Designing a minibinder against a WXG100 family protein

The target is a WXG100 family type VII secretion target from Bacilli, possibly a single domain of the full protein. Its site is a long, largely hydrophobic helical surface, with a loop at one end and a short strand at the other.

Target sequence: MGNVKIDAAKVAEAKKSAVIVEKSLEATHKKCKSVISYVEGASWSGKSRDAFLTFMELIEQYHADVKKNFKKQKKALNALEDYVEDFENTSYSKDVKRL

Starting 65-residue binder: NSEHAKRRLEFWRSRLERKAERTDDPKDKELLSLMIELLEADLAILNSPEFRDFEENAAEAIEPN

Computed backbone of the complex, before any changes:
Amino acid sequence: MGNVKIDAAKVAEAKKSAVIVEKSLEATHKKCKSVISYVEGASWSGKSRDAFLTFMELIEQYHADVKKNFKKQKKALNALEDYVEDFENTSYSKDVKRL
Amino acid sequence: NSEHAKRRLEFWRSRLERKAERTDDPKDKELLSLMIELLEADLAILNSPEFRDFEENAAEAIEPN
Repeated sequence: MGNVKIDAAKVAEAKKSAVIVEKSLEATHKKCKSVISYVEGASWSGKSRDAFLTFMELIEQYHADVKKNFKKQKKALNALEDYVEDFENTSYSKDVKRL
Repeated sequence: NSEHAKRRLEFWRSRLERKAERTDDPKDKELLSLMIELLEADLAILNSPEFRDFEENAAEAIEPN
């Protein structure tokens, strides 16, 4: 570990990009749900409405799948960040305190 | 994987575009257009420099000096 450097700048940049991407994915998913709710509450009726809601449910499911895949990548990034923190705390705090 | 997600979003976008072309009701066209916009927004995110930068920086965060 001490001979393999974790690039803190790369972690920080990945974290900034992850915030932007996650916010955008969350916003589009919420808008998809809002459209569904709007149609469900409107006075529109009939087979065309039902077909629309069926497609919207499938689209919402695929949007949720895209978010889920991104969250897995974000979890991996958070694990790297925790590893860096543990390394720094172990190396610095332990040496200072034991001296 | 993001490539699989892109292909599925492109499939549904194409299907909705064809349905919008066959639909004459202005209300239905408007709602289909909103669905297409949502799919295009997701595709834009997956194709964005920010998403690419995330994948590259996260993969390179542990490197030999």

All structures and effects described here come from computational prediction, and none from a binding experiment. Each step makes one or more swaps in the binder and is compared with the baseline, the best design so far.

Step 1, p.Glu63Ser, is predicted to be beneficial and becomes the baseline. Both residues form a backbone hydrogen bond with target Lys5, but glutamate also places a negative charge near target Asp7. Serine probably relieves that repulsion while preserving the strand pairing.

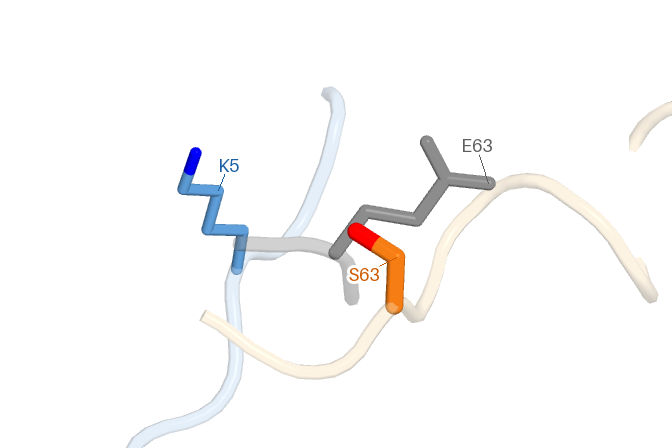
The p.Glu63Ser swap beside target Lys5, with the old side chain gray, the new one orange and target residues blue. Here and below, any dashes link polar atoms that lie close in one sampled model; the text goes by what most predictions agree on, which may be fewer bonds.

Step 2 combines p.Ala5Glu, p.Leu16Phe and p.Asn65Gln; it comes out ahead in the prediction and is kept. Binder Phe16 reaches target Phe55, whereas leucine had no steady partner. Binder Glu5 lies against and hydrogen-bonds to target Tyr62, replacing a backbone bond, while Gln65 keeps asparagine's contacts. Added aromatic packing is a plausible cause, though no swap is isolated.

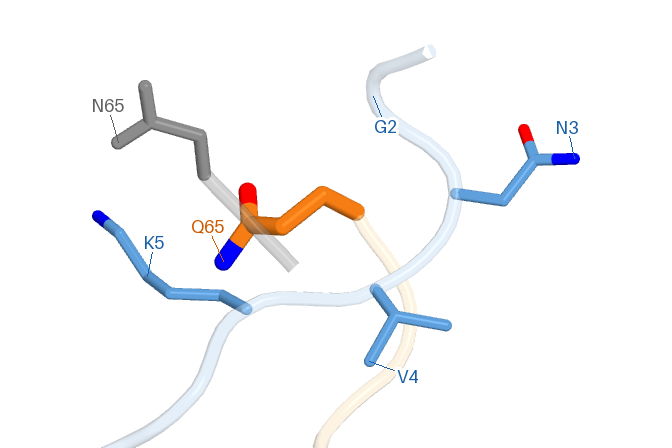
The p.Asn65Gln swap near target Asn3 and Lys5, with the old binder laid onto the new pose.

Step 3 makes p.Lys27Val and p.Phe54Tyr. The calculation favors the pair, and both carry forward. Valine, like lysine, rests against target Trp44. Tyrosine keeps the ring against target Ala14, Ala18 and Phe70 and adds a hydrogen bond to Gln73. Either swap could account for the gain.

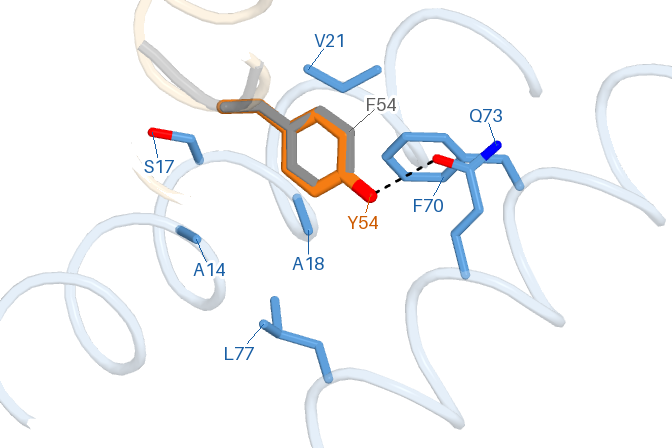
The p.Phe54Tyr swap among target Ala14, Ala18, Phe70 and Gln73.

Step 4, with p.Glu30Asn, p.Leu34Arg and p.Leu38Arg, is strongly disfavored by the calculation and is discarded. In the baseline, binder Leu34 covers target Val35 and Tyr38, and binder Leu38 meets target Lys31, Cys32 and His63. The variant cannot be placed reliably, perhaps because burying two long, charged side chains there is costly.

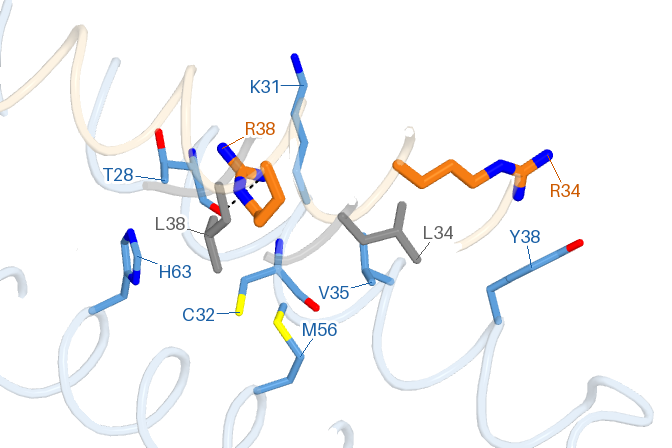
The p.Leu38Arg and p.Leu34Arg swaps with target Lys31, Cys32, Val35 and Tyr38.

Step 5, p.Leu31Gly, is predicted to weaken binding greatly, so leucine stays. Its side chain touches target Val39, Trp44, Ser48 and Phe52, whereas glycine only grazes Phe52. Glycine probably leaves a gap, and its flexibility may also destabilize the binder's second helix.

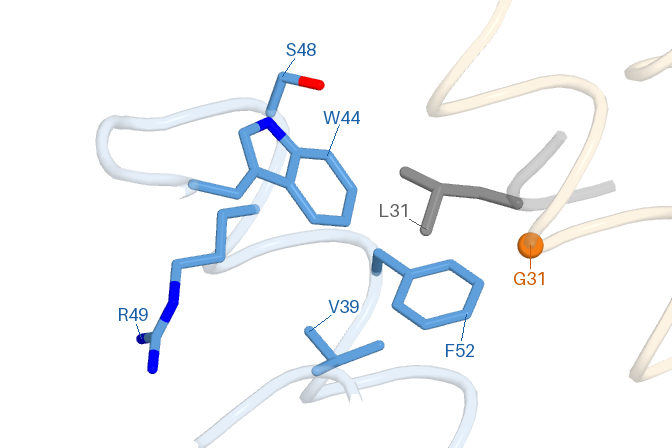
The p.Leu31Gly swap among target Val39, Trp44, Ser48 and Phe52.

Step 6, p.Glu30Lys, is predicted to be neutral and is not adopted. Lysine keeps glutamate's contact with target Trp44 and adds Tyr38. The sign of the charge appears to matter little here.

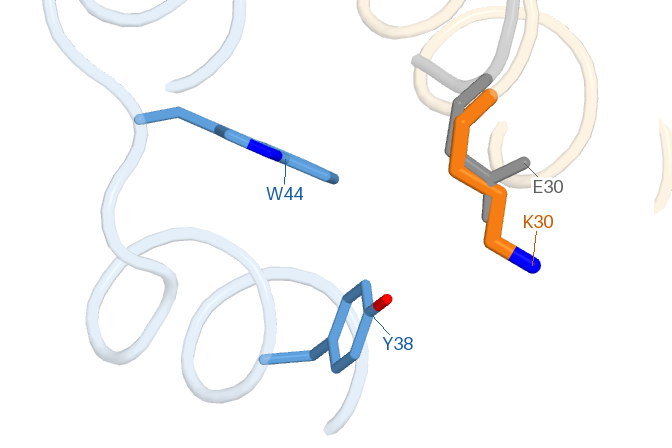
The p.Glu30Lys swap beside target Tyr38 and Trp44.

Step 7 pairs p.Leu34Phe with p.Gln65Asn and is inferior by the score, so the baseline stands. Phenylalanine retains target Val35 and Tyr38 and also reaches Val39 and Phe52, while asparagine keeps the backbone bond to target Asn3. The ring may crowd its site; more contact need not mean a better fit.

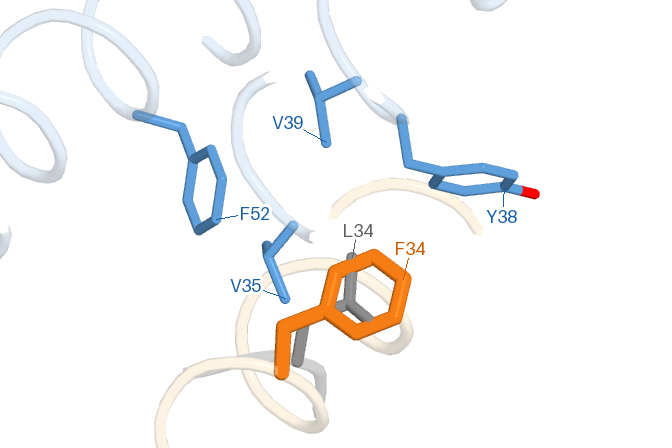
The p.Leu34Phe swap among target Val35, Tyr38, Val39 and Phe52.

Step 8 introduces p.Leu31Ala and p.Leu32Asn, which together are predicted to strengthen binding and are retained. Alanine keeps only target Trp44 and Phe52 of leucine's partners, and asparagine brushes Phe52. Elsewhere, binder Trp12, Phe16 and Val27 gain contacts with target Ile59, Phe52 and Tyr38, respectively. Unlike glycine, alanine supports a helix and offers a methyl group, and its small size may let neighbors settle closer.

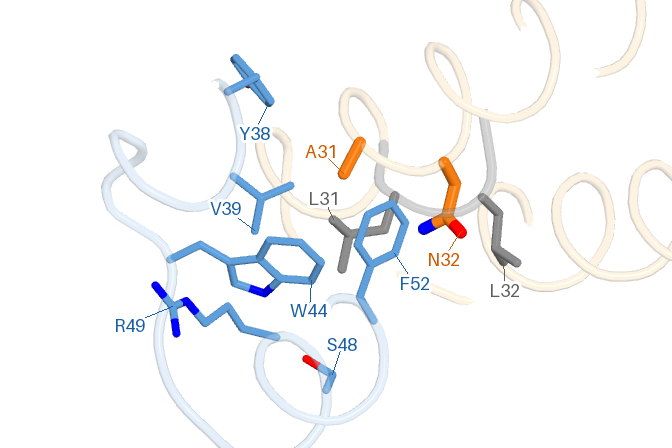
The p.Leu31Ala and p.Leu32Asn swaps near target Trp44 and Phe52.

Step 9, p.Asp28Ala with p.Glu50Asp, comes out level in the prediction, and neither is kept. Binder residue 28 still touches target Trp44, and binder residue 50 still touches target Ile20, so shorter side chains seem sufficient.

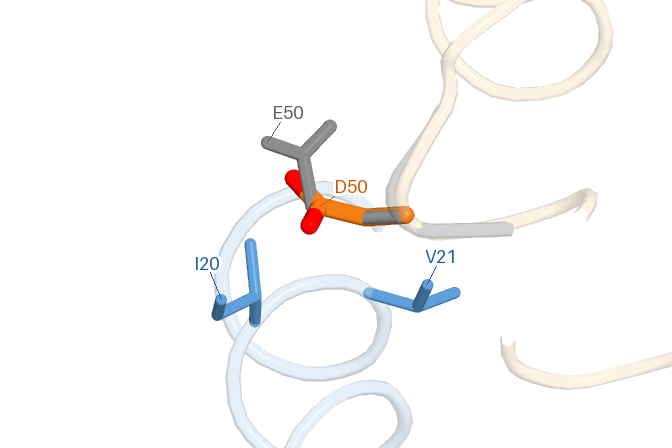
The p.Glu50Asp swap beside target Ile20 and Val21.

Step 10 makes p.Ala31Arg and p.Met35Arg, a pair predicted to be highly deleterious and therefore dropped. Both arginines meet target Phe52, but methionine's contacts with target Met56 and Ile59 vanish, as do those the neighbors gained in step 8. Bulky, charged groups probably suit this hydrophobic patch poorly.

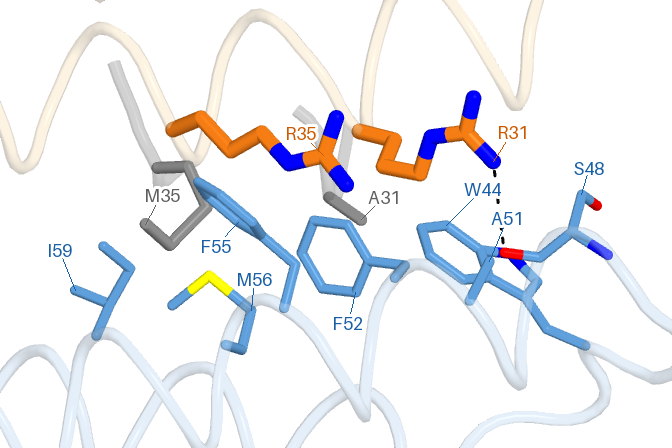
The p.Met35Arg and p.Ala31Arg swaps near target Trp44, Phe52, Phe55 and Met56.

Step 11, p.Val27Glu with p.Pro64His, is about equal by the score and is set aside. Glutamate stays against target Trp44 and trades packing for a hydrogen bond at Tyr38. Histidine reaches target Met1, but its neighbors lose packing with target Asn3 and Val4. Gains and losses may cancel.

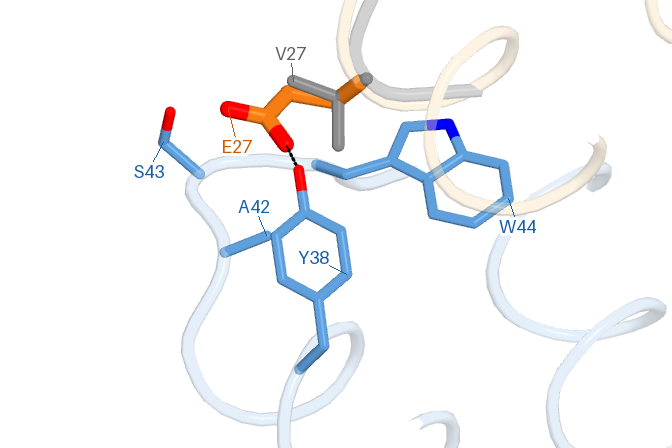
The p.Val27Glu swap beside target Tyr38 and Trp44.

Step 12 combines p.Arg15Lys, p.Asp28Ala and p.Glu50Asp. The calculation shows no clear preference, and the baseline holds. Neither residue at binder position 15 steadily touches the target, and the other swaps preserve their contacts, as in step 9.

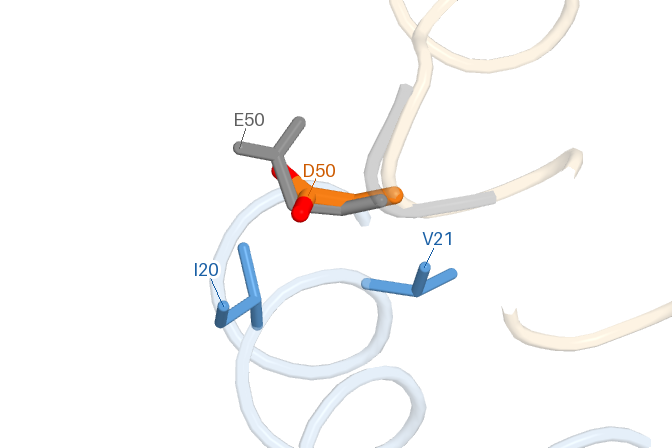
The p.Glu50Asp swap with target Ile20 and Val21.

Step 13, p.Glu5Met with p.Asp53Asn, is predicted to leave binding about unchanged and is not carried forward. Methionine rests on target Tyr62 without glutamate's hydrogen bond, suggesting that the bond is replaceable. Binder residue 53 only skims target Ser17 in either form.

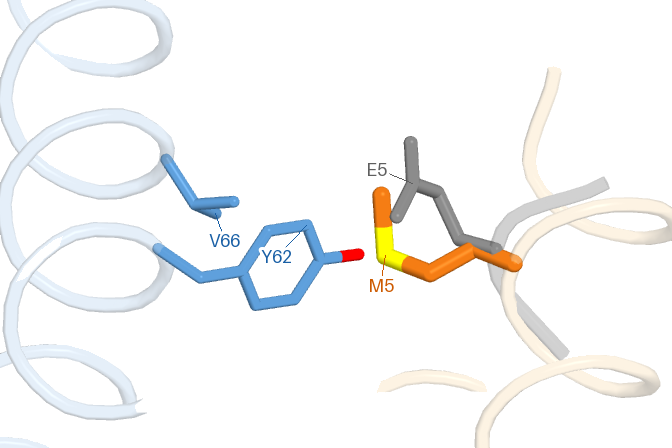
The p.Glu5Met swap near target Tyr62 and Val66.

Step 14 brings together p.Met35Ala, p.Glu50Asp and p.Tyr54Phe; it is superior by the score and becomes the baseline. Alanine keeps target Phe52 but releases Met56 and Ile59, while binder Phe16 gains target Met56 and binder Trp12 gains target Leu58. Binder Phe54 touches target Gln73 without the hydrogen bond, and aspartate stays on target Ile20. A smaller residue 35 may let the first helix fit more snugly, although its effect is not isolated.

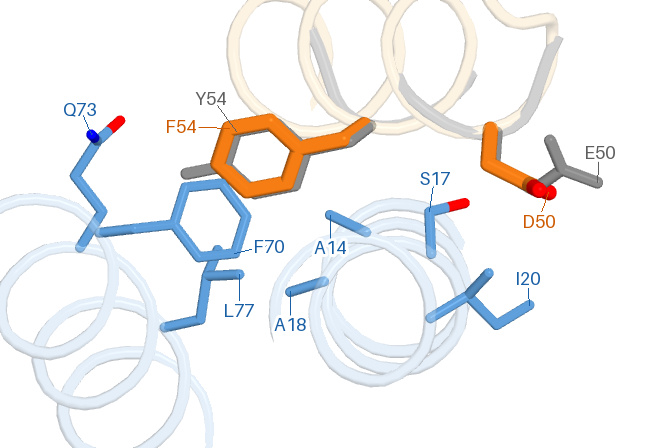
The p.Tyr54Phe and p.Glu50Asp swaps near target Ile20, Phe70, Gln73 and Leu77.

Step 15, with p.Phe16Tyr, p.Glu37Asp and p.Ser63Glu, is predicted to be neutral and is not kept. Tyrosine loses target Phe55, and the shorter aspartate loses a salt bridge to target Lys31. The contacts do not explain why this is tolerated. Binder Glu63 keeps its backbone bond with no evident approach to target Asp7, so the benefit in step 1 may depend on context.

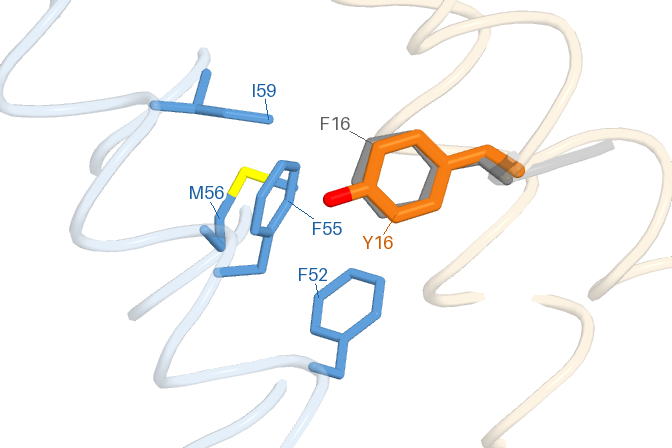
The p.Phe16Tyr swap among target Phe52, Phe55, Met56 and Ile59.

Step 16 makes p.Trp12Tyr, p.Ala31Tyr and p.Ala61Gln. It comes out far behind in the prediction and is discarded. Binder Tyr12 loses target Leu58 and Tyr62, binder Tyr31 spreads onto target Tyr38 and Val39, and binder Gln61 loses target Lys10 and the backbone-to-backbone bond with Asp7. Reduced coverage, crowding or disturbed pairing could each contribute.

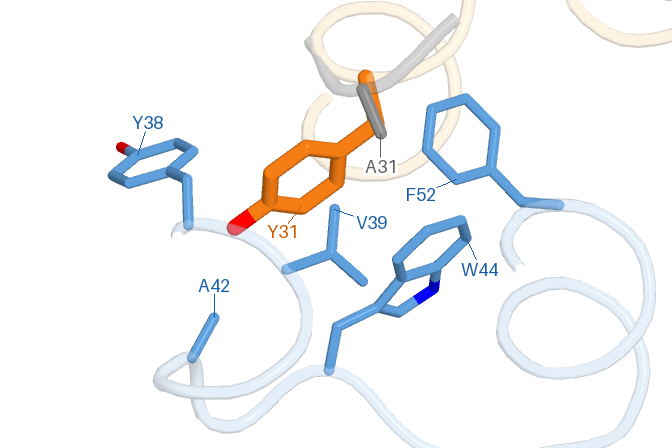
The p.Ala31Tyr swap among target Tyr38, Val39, Trp44 and Phe52.

Step 17, p.Asp50Met with p.Gln65Thr, roughly ties by the score, leaving the baseline in place. Methionine meets target Ile20 as aspartate did. Threonine keeps the backbone bond to target Asn3 and adds contact with Val4 and Lys5, to no apparent advantage.

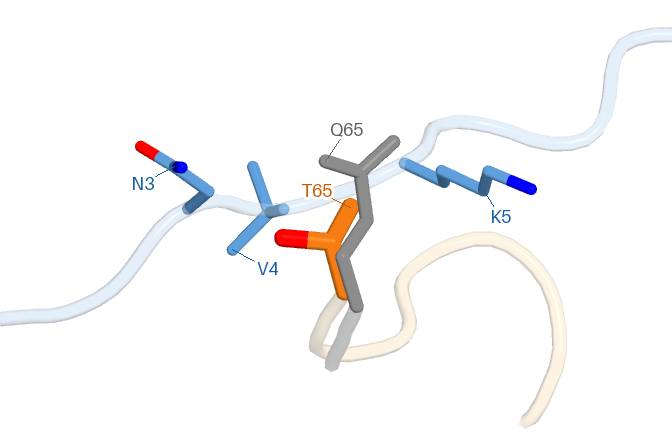
The p.Gln65Thr swap beside target Asn3, Val4 and Lys5.

Step 18, p.Val27Lys with p.Glu37Asn, is neither favored nor disfavored by the calculation and is not adopted. Lysine holds target Trp44 while shifting from Tyr38 to Ser43, and asparagine gives up the salt bridge to target Lys31. New hydrogen bonds from binder Asp25 and Glu30 to target Trp44 and Tyr38 may compensate.

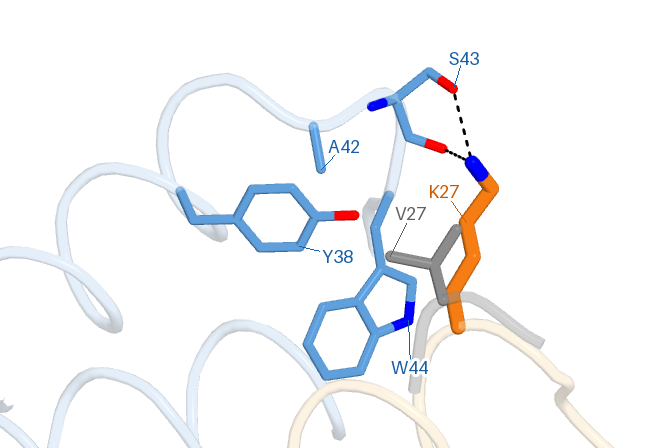
The p.Val27Lys swap near target Tyr38, Ser43 and Trp44.

The best design is that of step 14, far ahead of the start in the prediction and with a confidently modelled interface. It carries p.Ala5Glu, p.Leu16Phe, p.Lys27Val, p.Leu31Ala, p.Leu32Asn, p.Met35Ala, p.Glu50Asp, p.Glu63Ser and p.Asn65Gln.

Final sequence: NSEHEKRRLEFWRSRFERKAERTDDPVDKEANSLAIELLEADLAILNSPDFRDFEENAAEAISPQ

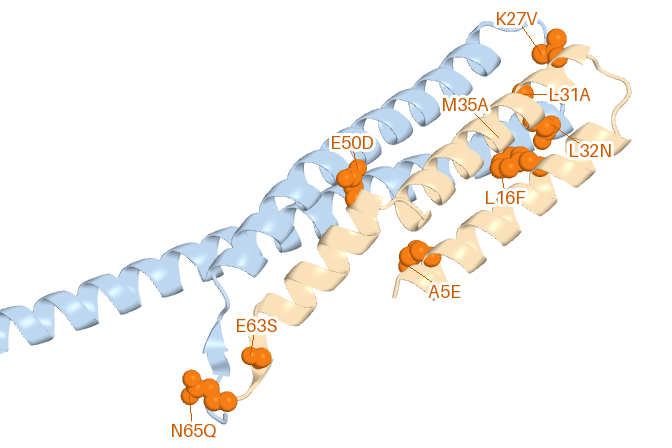
The final complex, with the target pale blue, the binder pale orange and side chains that differ from the start as orange spheres.

The predictions favor a binder with large aromatics at positions 12 and 16, covering the target's hydrophobic face from Phe52 to Tyr62, alongside small alanines at binder positions 31 and 35. They favor leucines at 34 and 38 and accept phenylalanine or tyrosine at 54. Binder Asp42, never varied, hydrogen-bonds to target Thr28 and His63. Binder residues 61, 63 and 65 pair with the target backbone, with some preference for an uncharged residue at 63, while positions 5, 27, 30 and 50 tolerate varied chemistry.

The calculations argue most directly against glycine at binder position 31. On the evidence of combined swaps, they also disfavor arginine at 31, 34, 35 or 38, aromatic rings at 31 or 34, and possibly replacing Trp12 or Ala61.